# Shaping a helical minibinder against a staphylococcal DUF1542 domain

The starting design was a 75-residue minibinder that laid two helices across a mostly helical site on a DUF1542 domain-containing protein from Staphylococcus.

Target sequence: MTKIQPDVVKKSEAKRANDDEVIAKKAEIDQNQEATKEEKDAAKAKVDEEATKAKQSIDNATTNEAVDQAKTQGVTTITAIQPDTIKKAEAKRAIDEVAKAKKQEIDNNTNATKEEKDAAKSKVDEEVTKEKKRDRSSFYK

Starting binder: SSSSSSSSDAALQTLLTNAINILTLANELMEAAAKSADDDELKKKKKKQLKKQEKLDKKLAKEVKKLLEKIFGSA

Here is the predicted structure of the unmutated complex.
């Protein structure tokens, strides 16, 4: 701590660093294939809220060291924001249950041959994968 | 692909279409098999079973619609 009033340029540059992180984070959120538009929009709103808080902290800082701390806190907080990915996952589970129930219905058809049942169940599997963009998934993360 | 005012509505409609396709497109294979049966009694039995399956499909489509609306309906 060495100065009573921080340099105006230093505050402007700190705000710019937070603005740059806002832009980068929103682009990252837009590329998330596991979140709905509403989950993305909520995350972007949180990004804007944290950016506003960071700018307020930068404005209120009374030393260059406090400006740097406010900048770093703002960037770190914004960087950590992630959208929820719950609704698509729940919907995919619901679709899997429909497919399971349909396969059981096909298997219960006593007037169909095994070959007819197998072809029908393969069609069910084909339709399940068509819209899910299969295999994303790296649930290893 | 409409630009509806609600993205939850678009996602819901896409998933409902997917569920309907899962339930109904396999029935087209079963219908073709019923039409190709050589025995008229077997053809009648296959058609009767297919109508039974279609009735169950309507019930299941209704249930999945309610579930998907619950998932997205908080929007």
């Amino acid at each position: 701590m060495t100065k009573i009033q921080p340099d105006v340029v230093k505050k402007s540059e700190a705000k710019r660093a937070n603005d740059d992180e806002v832009i980068a984070k929103k682009a990252e959120i837009d590329q998330n294939q596991e979140a709905t538009k509403e989950e993305k929009d909520a995350a972007k709103a949180k990004v804007d809220e944290e950016a506003t808080k960071a700018k307020q902290s930068i404005d209120n800082a009374t030393t260059n060291e406090a400006v740097d701390q406010a900048k770093t806190q703002g960037v770190t907080t914004i960087t950590a924001i992630q959208p929820d990915t719950i609704k698509k996952a729940e919907a995919k589970r619901a679709i899997d249950e429909v497919a399971k129930a349909k396969k059981q219905e096909i298997d219960n058809n006593t007037n169909a041959t095994k070959e007819e049942k197998d072809a029908a169940k393969s069609k069910v599997d084909e339709e399940v994968t068509k819209e899910k963009k299969r295999d994303r998934s790296s649930f290893y993360k | 692909s409409s630009s509806s005012s609600s993205s939850s509505d678009a996602a819901l409609q896409t998933l409902l279409t997917n569920a309907i396709n899962i339930l109904t497109l396999a029935n087209e294979l079963m219908e073709a098999a019923a039409k190709s049966a050589d025995d008229d009694e077997l053809k009648k039995k296959k058609k009767k079973q297919l109508k039974k399956q279609e009735k169950l499909d309507k019930k299941l489509a209704k249930e999945v619609k309610k579930l998907l609306e619950k998932i997205f309906g908080s929007a």

On binder helix 1, Leu15, Ile22 and Leu23 covered a nonpolar patch that included target Ile95, Val98 and Val128, while Ala26 and Met30 met target Ala120. Helix 2 ran from target Asn111 to Lys87, with polar contacts followed by a row of hydrophobic side chains. Binder Lys46 formed a salt bridge with target Glu116, and binder Asp57 with target Lys102.

All structures and outcomes here were computed, and none was tested in the laboratory. Each design was compared with the parent, the best design up to that point. Swaps always refer to the binder.

## Design 1

Ala26Val/Leu42Met/Leu60Phe was predicted to bind far more weakly, and no reliable complex emerged. In the parent, Ala26 had rested on target Ala120 and Leu60 on target Ala101, while Leu42 only grazed target Asn111. Extra bulk opposite either alanine could have pushed the helices off the surface, but the three swaps could not be judged separately.

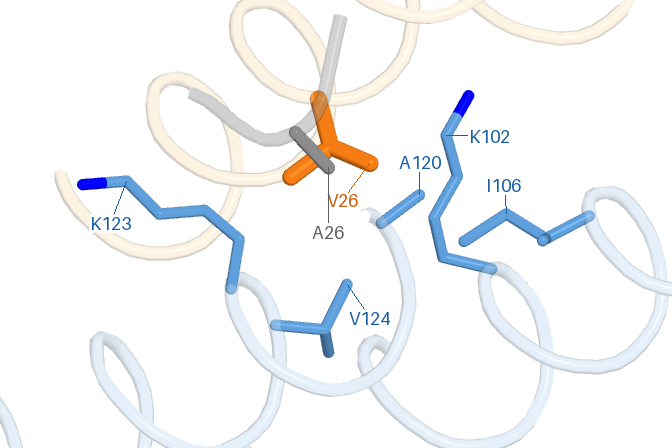
Ala26Val near target Ile106, Ala120 and Val124, with the old side chain gray, the new one orange and target residues blue. Dashes in these pictures mark polar contacts in a single prediction; the description keeps to bonds found in a majority of the models.

## Design 2

Lys46Arg was markedly inferior by the score. Arginine kept lysine's salt bridge to target Glu116 and its packing on target Asn111, adding a hydrogen bond to that residue's backbone. Elsewhere, binder Leu15 gained target Ala91, but binder Ile22 and Met30 lost target Ala99 and Ala112. These small shifts did not readily explain so large a drop.

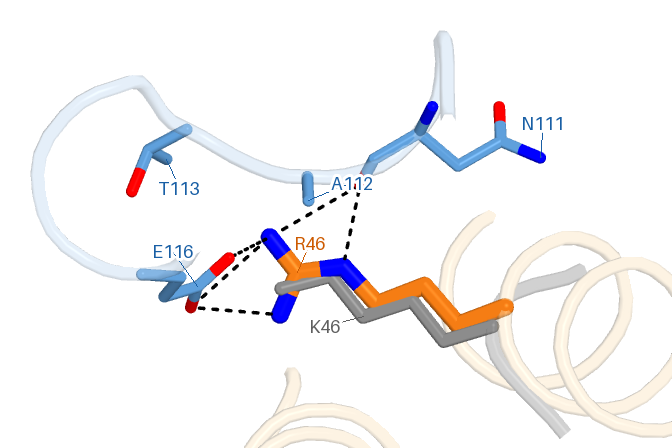
Lys46Arg beside target Asn111, Ala112 and Glu116.

## Design 3

Ser2Leu left predicted binding essentially unchanged, and the parent was kept. Neither side chain made lasting contact from this terminal loop. Binder Met30 lost its packing on target Ala112, and binder Gln53 its hydrogen bond to the target Glu105 backbone, at no evident cost.

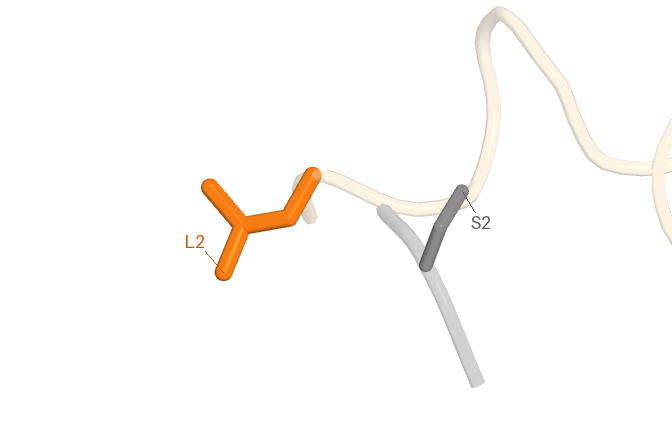
Ser2Leu, with the old binder laid onto the new pose and no target residue near enough to draw.

## Design 4

For Ala19Gln/Lys45Glu/Leu56Ile, the predicted effect was strongly negative, and the binder's placement became uncertain. Ala19 had just reached target Ile95 and Val98, Lys45 had made a backbone hydrogen bond with target Asn111, and Leu56 had leaned on target Glu105. A polar glutamine facing nonpolar residues was one possible cause, and a negative charge near target Glu116 another.

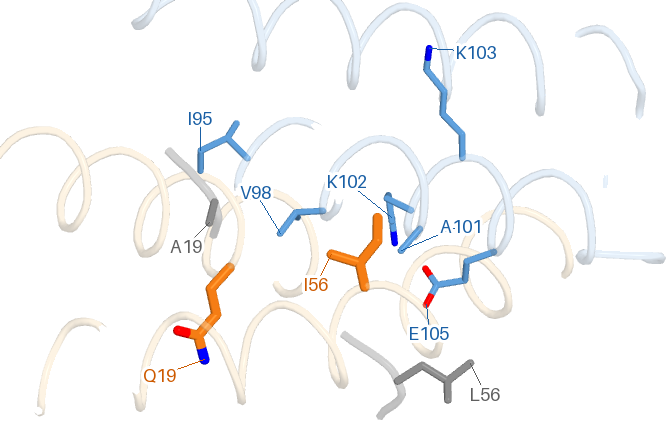
Ala19Gln and Leu56Ile laid onto the parent's pose, near target Ile95, Val98 and Glu105.

## Design 5

Ile22Leu/Gln49Lys/Ile71Val was predicted to impair binding severely, leaving no dependable pose. Ile22 had nestled among target Val98, Ala99, Glu127 and Val128. Gln49 had touched target Asn109, and Ile71 target Lys87 and Glu90. Both isoleucine swaps preserved hydrophobicity but altered shape, which may have mattered, as may the added charge at 49.

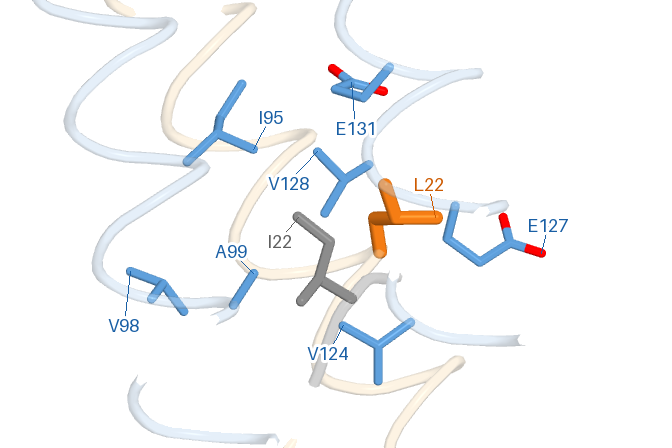
Ile22Leu among target Val98, Ala99, Glu127 and Val128.

## Design 6

Ile71Arg was predicted to bind much more weakly. Isoleucine had packed against target Lys87 and Glu90, whereas arginine gave no credible complex. Although arginine could in principle pair with the glutamate, the result suggested that compact nonpolar packing against these long side chains was worth more.

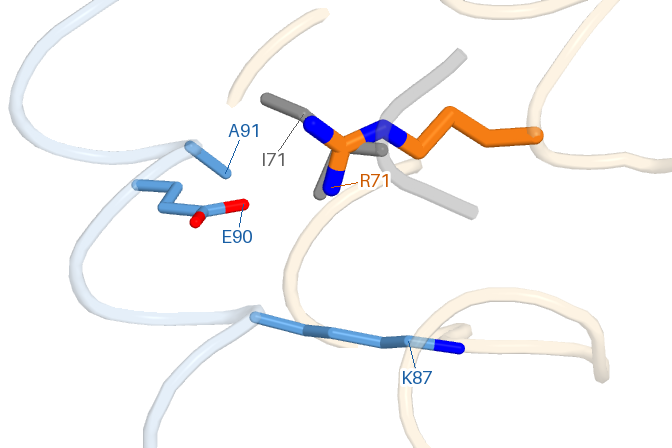
Ile71Arg laid onto the parent's pose, beside target Lys87, Glu90 and Ala91.

## Design 7

Leu23Tyr/Leu29Met/Gln49Leu proved far inferior by the score and could not be placed with confidence. Leu23 had contacted target Val98 and Lys102, Leu29 target Ala119 and Lys123, and Gln49 target Asn109. A rigid ring at the central position 23 might have been hard to accommodate, though the other swaps remained suspects.

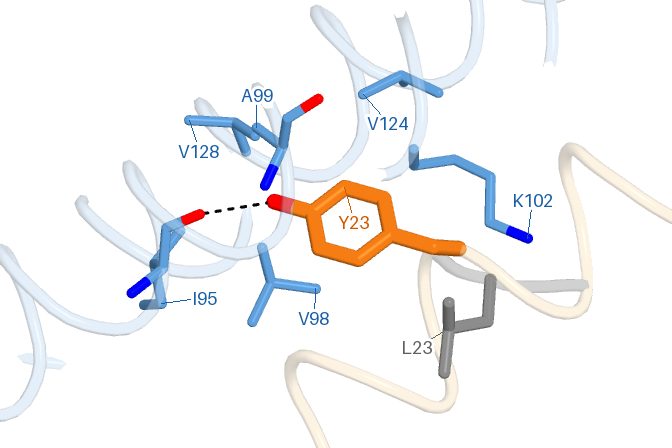
Leu23Tyr near target Val98, Ala99 and Lys102.

## Design 8

Ala26Arg/Gln53Glu/Leu67Ile had a large negative predicted effect, with no trustworthy pose. Ala26 and Leu67 had sat against target Ala120 and Ala94, and Gln53 had hydrogen bonded to the target Glu105 backbone. Arginine may have crowded position 26, while glutamate both removed a hydrogen bond donor and brought a like charge toward target Glu105.

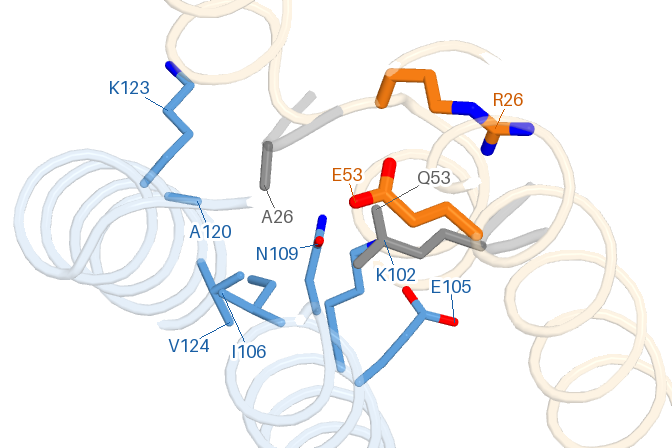
Ala26Arg and Gln53Glu laid onto the parent's pose, near target Glu105, Asn109 and Ala120.

## Design 9

Leu60Phe alone was predicted to impair binding greatly. Leucine had fitted against target Ala101, and with phenylalanine the complex was no longer well defined, perhaps because the ring needed more room. This swap could have sufficed to undo design 1, which therefore said little about its other two swaps.

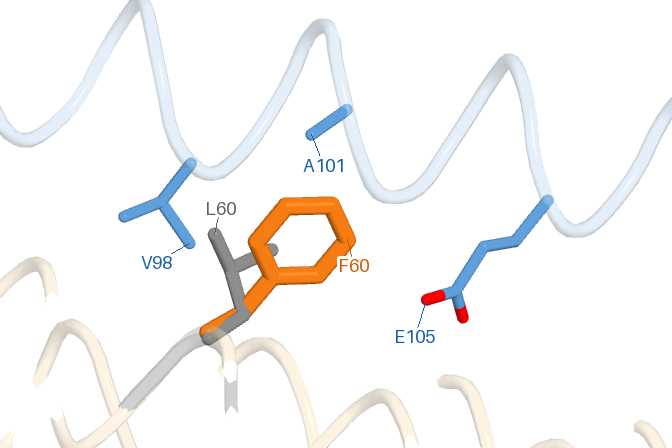
Leu60Phe facing target Val98, Ala101 and Glu105.

## Design 10

Ser7His/Ile22Tyr/Lys45Arg was predicted to bind far more weakly. His7 gave up serine's contact with target Lys37 and only brushed target Glu38. Tyr22 lost target Ala99 but reached target Val124 and Ile95, hydrogen bonding to the latter's backbone. Arg45 added a hydrogen bond to target Asn111, while binder Gln53 lost its bond to the target Glu105 backbone. The contacts did not reveal a culprit, and new hydrogen bonds evidently guaranteed no gain.

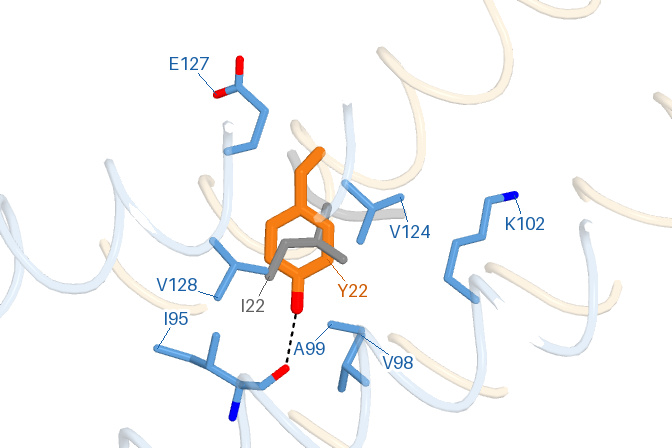
Ile22Tyr among target Ile95, Val98, Val124 and Val128.

## Design 11

With Leu23His/Leu42Phe/Lys46Ile, the predicted effect was heavily negative and the pose unresolved. Leu23 had lain on target Val98 and Lys102, while Leu42 had scarcely met the target. Histidine put a polar ring at the center of the interface, and isoleucine could not form Lys46's salt bridge to target Glu116. Either was a plausible cause.

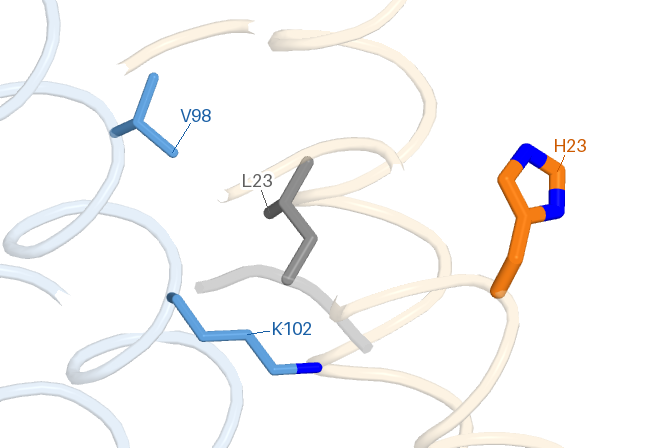
Leu23His laid onto the parent's pose, beside target Val98 and Lys102.

## Design 12

Leu15Tyr was predicted to bind more tightly and became the parent. Leucine had packed on target Ile95, whereas tyrosine spanned target Ala91 and Glu131. Binder Asn18 shifted its packing from target Glu131 to Ile95, binder Met30 traded target Ala112 for Ile106, and binder Leu29 lost target Ala119. Tyrosine probably suited this border between nonpolar and charged surface because it combines a broad ring with a polar tip.

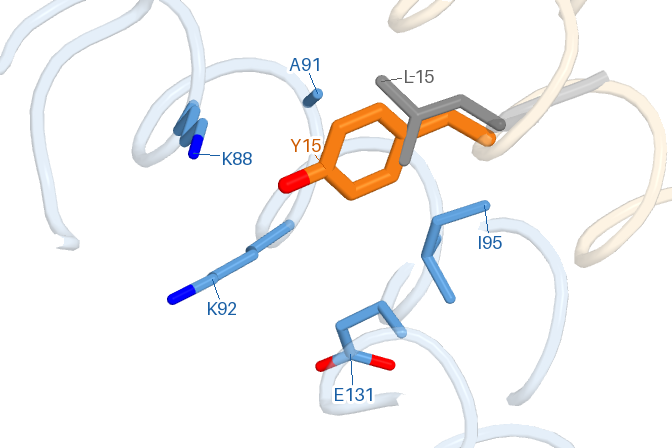
Leu15Tyr near target Ala91, Ile95 and Glu131.

## Design 13

Lys45Leu/Gln53Tyr/Phe72Asp was far inferior to the new parent by the score, and no convincing complex formed. Lys45 had made its backbone hydrogen bond with target Asn111, Gln53 had hydrogen bonded to target Asn109, and Phe72 had covered target Thr36, Lys87 and Ala91. Replacing that ring with a small charged group probably sacrificed packing, although its share of the loss was unknown.

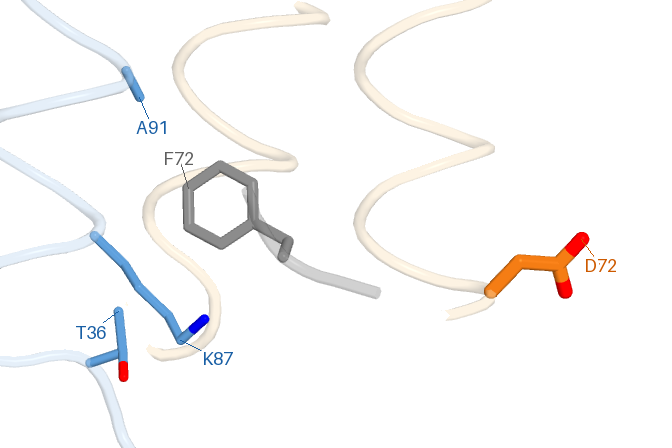
Phe72Asp laid onto the parent's pose, near target Thr36, Lys87 and Ala91.

## Design 14

Asn18Gln/Asn27Tyr/Gln53Ile was predicted to impair binding sharply, leaving the pose in doubt. All three original amides had made hydrogen bonds: Asn18 to the target Glu127 backbone, Asn27 to target Lys102, and Gln53 to target Asn109. Changing their reach or removing the amide may have disrupted these contacts.

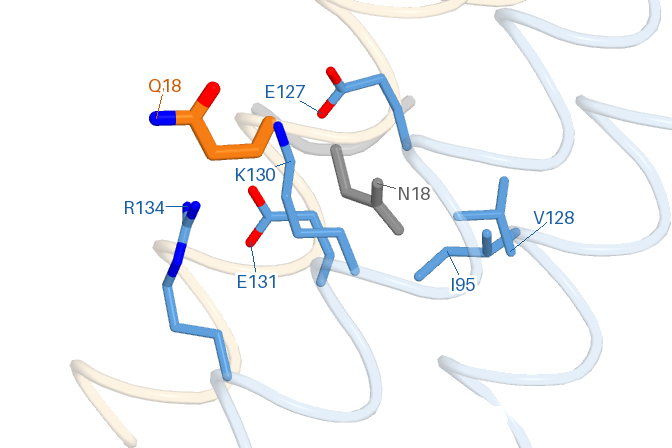
Asn18Gln near target Ile95, Glu127 and Glu131.

## Design 15

Asn18Tyr/Asn27Glu/Gln53Lys was predicted to bind much more weakly, again without a reliable pose. On paper, Glu27 complemented target Lys102 and Lys53 complemented target Glu105. However, Glu27 also risked repulsion from target Glu105, and Tyr18 added bulk where asparagine had packed on target Ile95. Any benefit from charge pairing did not rescue the combination.

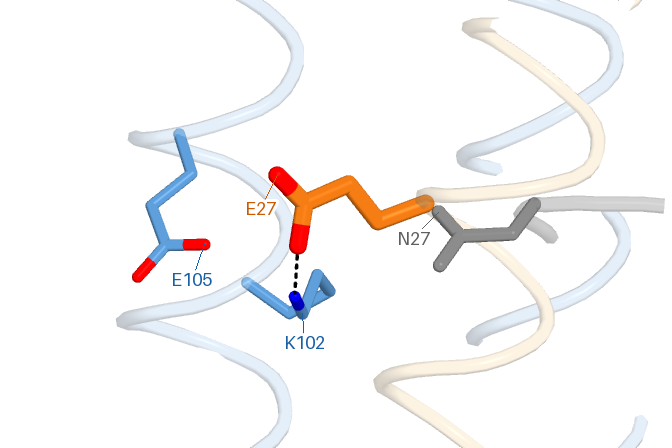
Asn27Glu beside target Lys102 and Glu105.

## Design 16

The predicted effect of Lys45His was strongly negative, and the binder found no settled position. Lysine's only clear contact had been a backbone hydrogen bond with target Asn111, which hardly explained such sensitivity. A long, positive side chain may have helped here, since only the design with arginine, among those changing this position, retained a pose, and even it fared poorly.

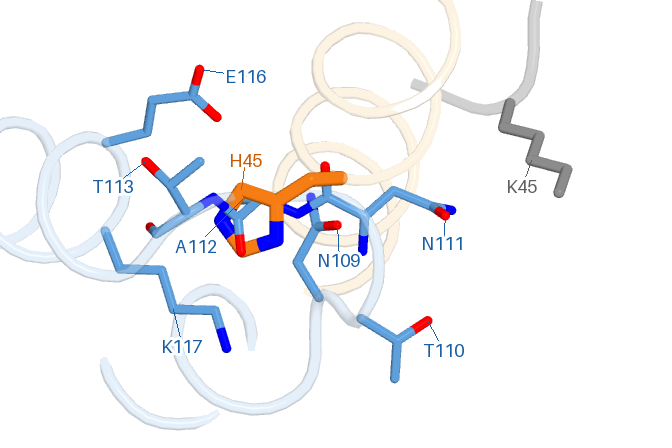
Lys45His laid onto the parent's pose, near target Asn109, Asn111 and Glu116.

## Design 17

Ile22Leu/Ala33Phe/Leu42Pro was greatly inferior by the score and yielded no dependable complex. In this parent, Ile22 had contacted target Val98, Val124, Glu127 and Val128, and Ala33 had rested on target Glu116. Beyond the reshaping at 22, phenylalanine could have crowded that glutamate, and proline could have disturbed helix 2 even from a position with little target contact.

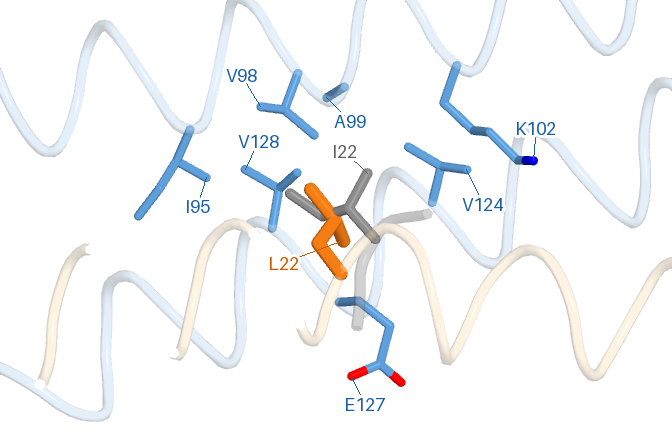
Ile22Leu surrounded by target Val98, Val124, Glu127 and Val128.

## Design 18

Ser2Leu/Ala11Leu/Leu25Lys was predicted to improve binding and was carried forward as the parent. Leu11 reached target Thr36 and Lys88, where alanine had made no lasting contact. Lys25 kept leucine's packing on target Lys123 and Glu127, placing a positive charge near the glutamate without an evident salt bridge. Binder Asn18 and Leu29 regained target Glu131 and Ala119, while binder Met30 lost target Ile106.

Leu2 still made no steady contact and had been neutral in design 3. The gain therefore probably came from position 11, position 25 or both.

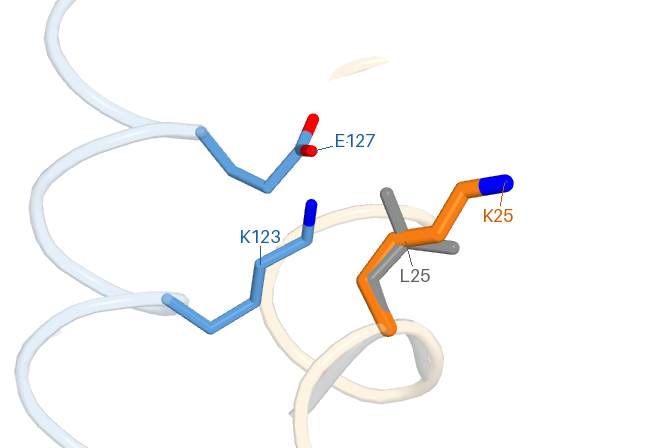
Leu25Lys beside target Lys123 and Glu127.

## Design 19

Ser7Ala/Ile22Leu/Gln53Leu was predicted to bind far more weakly, and its placement was unreliable. Alanine lacked the hydroxyl of Ser7, which had hydrogen bonded to target Glu38, and Leu53 replaced an amide lying against target Glu105. As in designs 5 and 17, leucine at 22 accompanied the loss of the pose, suggesting a poor fit against target Val98 and Val128, though it was never tested alone.

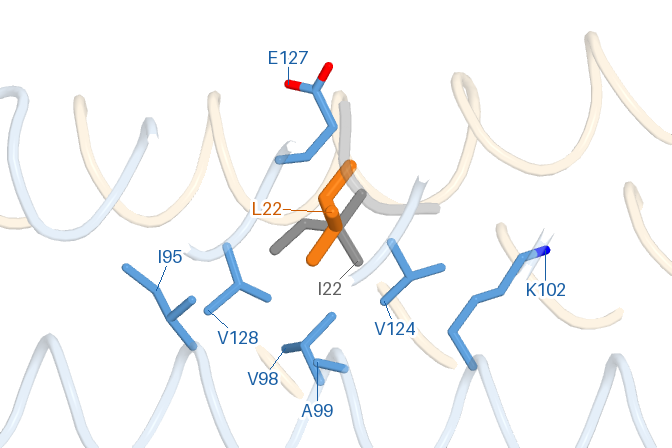
Ile22Leu near target Val98, Ala99 and Val128.

## The final design and what the target wants

Design 18 was the best overall, carrying Ser2Leu/Ala11Leu/Leu15Tyr/Leu25Lys. It was predicted to bind far more tightly than the start, with a confidently modelled interface in which binder Tyr15 also hydrogen bonded to target Asp135.

Final binder: SLSSSSSSDALLQTYLTNAINILTKANELMEAAAKSADDDELKKKKKKQLKKQEKLDKKLAKEVKKLLEKIFGSA

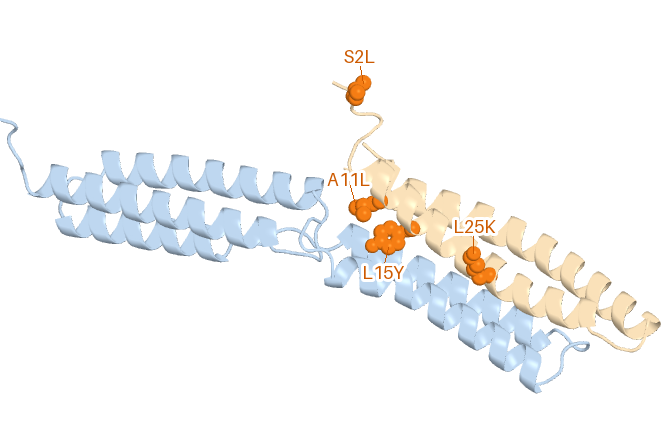
The whole final complex, with the target pale blue, the binder pale orange and side chains that differ from the start as orange spheres.

The predictions favored a closely fitted aliphatic center. Binder Ile22 and Leu23 covered the patch around target Val98, small Ala26 faced target Ala120, and Leu60, Val64, Leu67, Leu68, Ile71 and Phe72 lined the target helix from Ala101 to Lys87. Single swaps supported leucine over phenylalanine at 60 and isoleucine over arginine at 71. The case for keeping 22, 23 and 26 rested on contacts and combined swaps.

Around that center, the predictions favored keeping lysine at binder positions 45 and 46, near target Asn111 and Glu116, and, less certainly, the amides at 18, 27 and 53. The room for improvement lay along helix 1: tyrosine at 15 between target Ala91 and Glu131, and leucine at 11 together with lysine at 25. The predictions argued against adding bulk where the fit was already close, trading nonpolar packing for a hoped-for salt bridge, and assuming that a chemically similar swap would be harmless.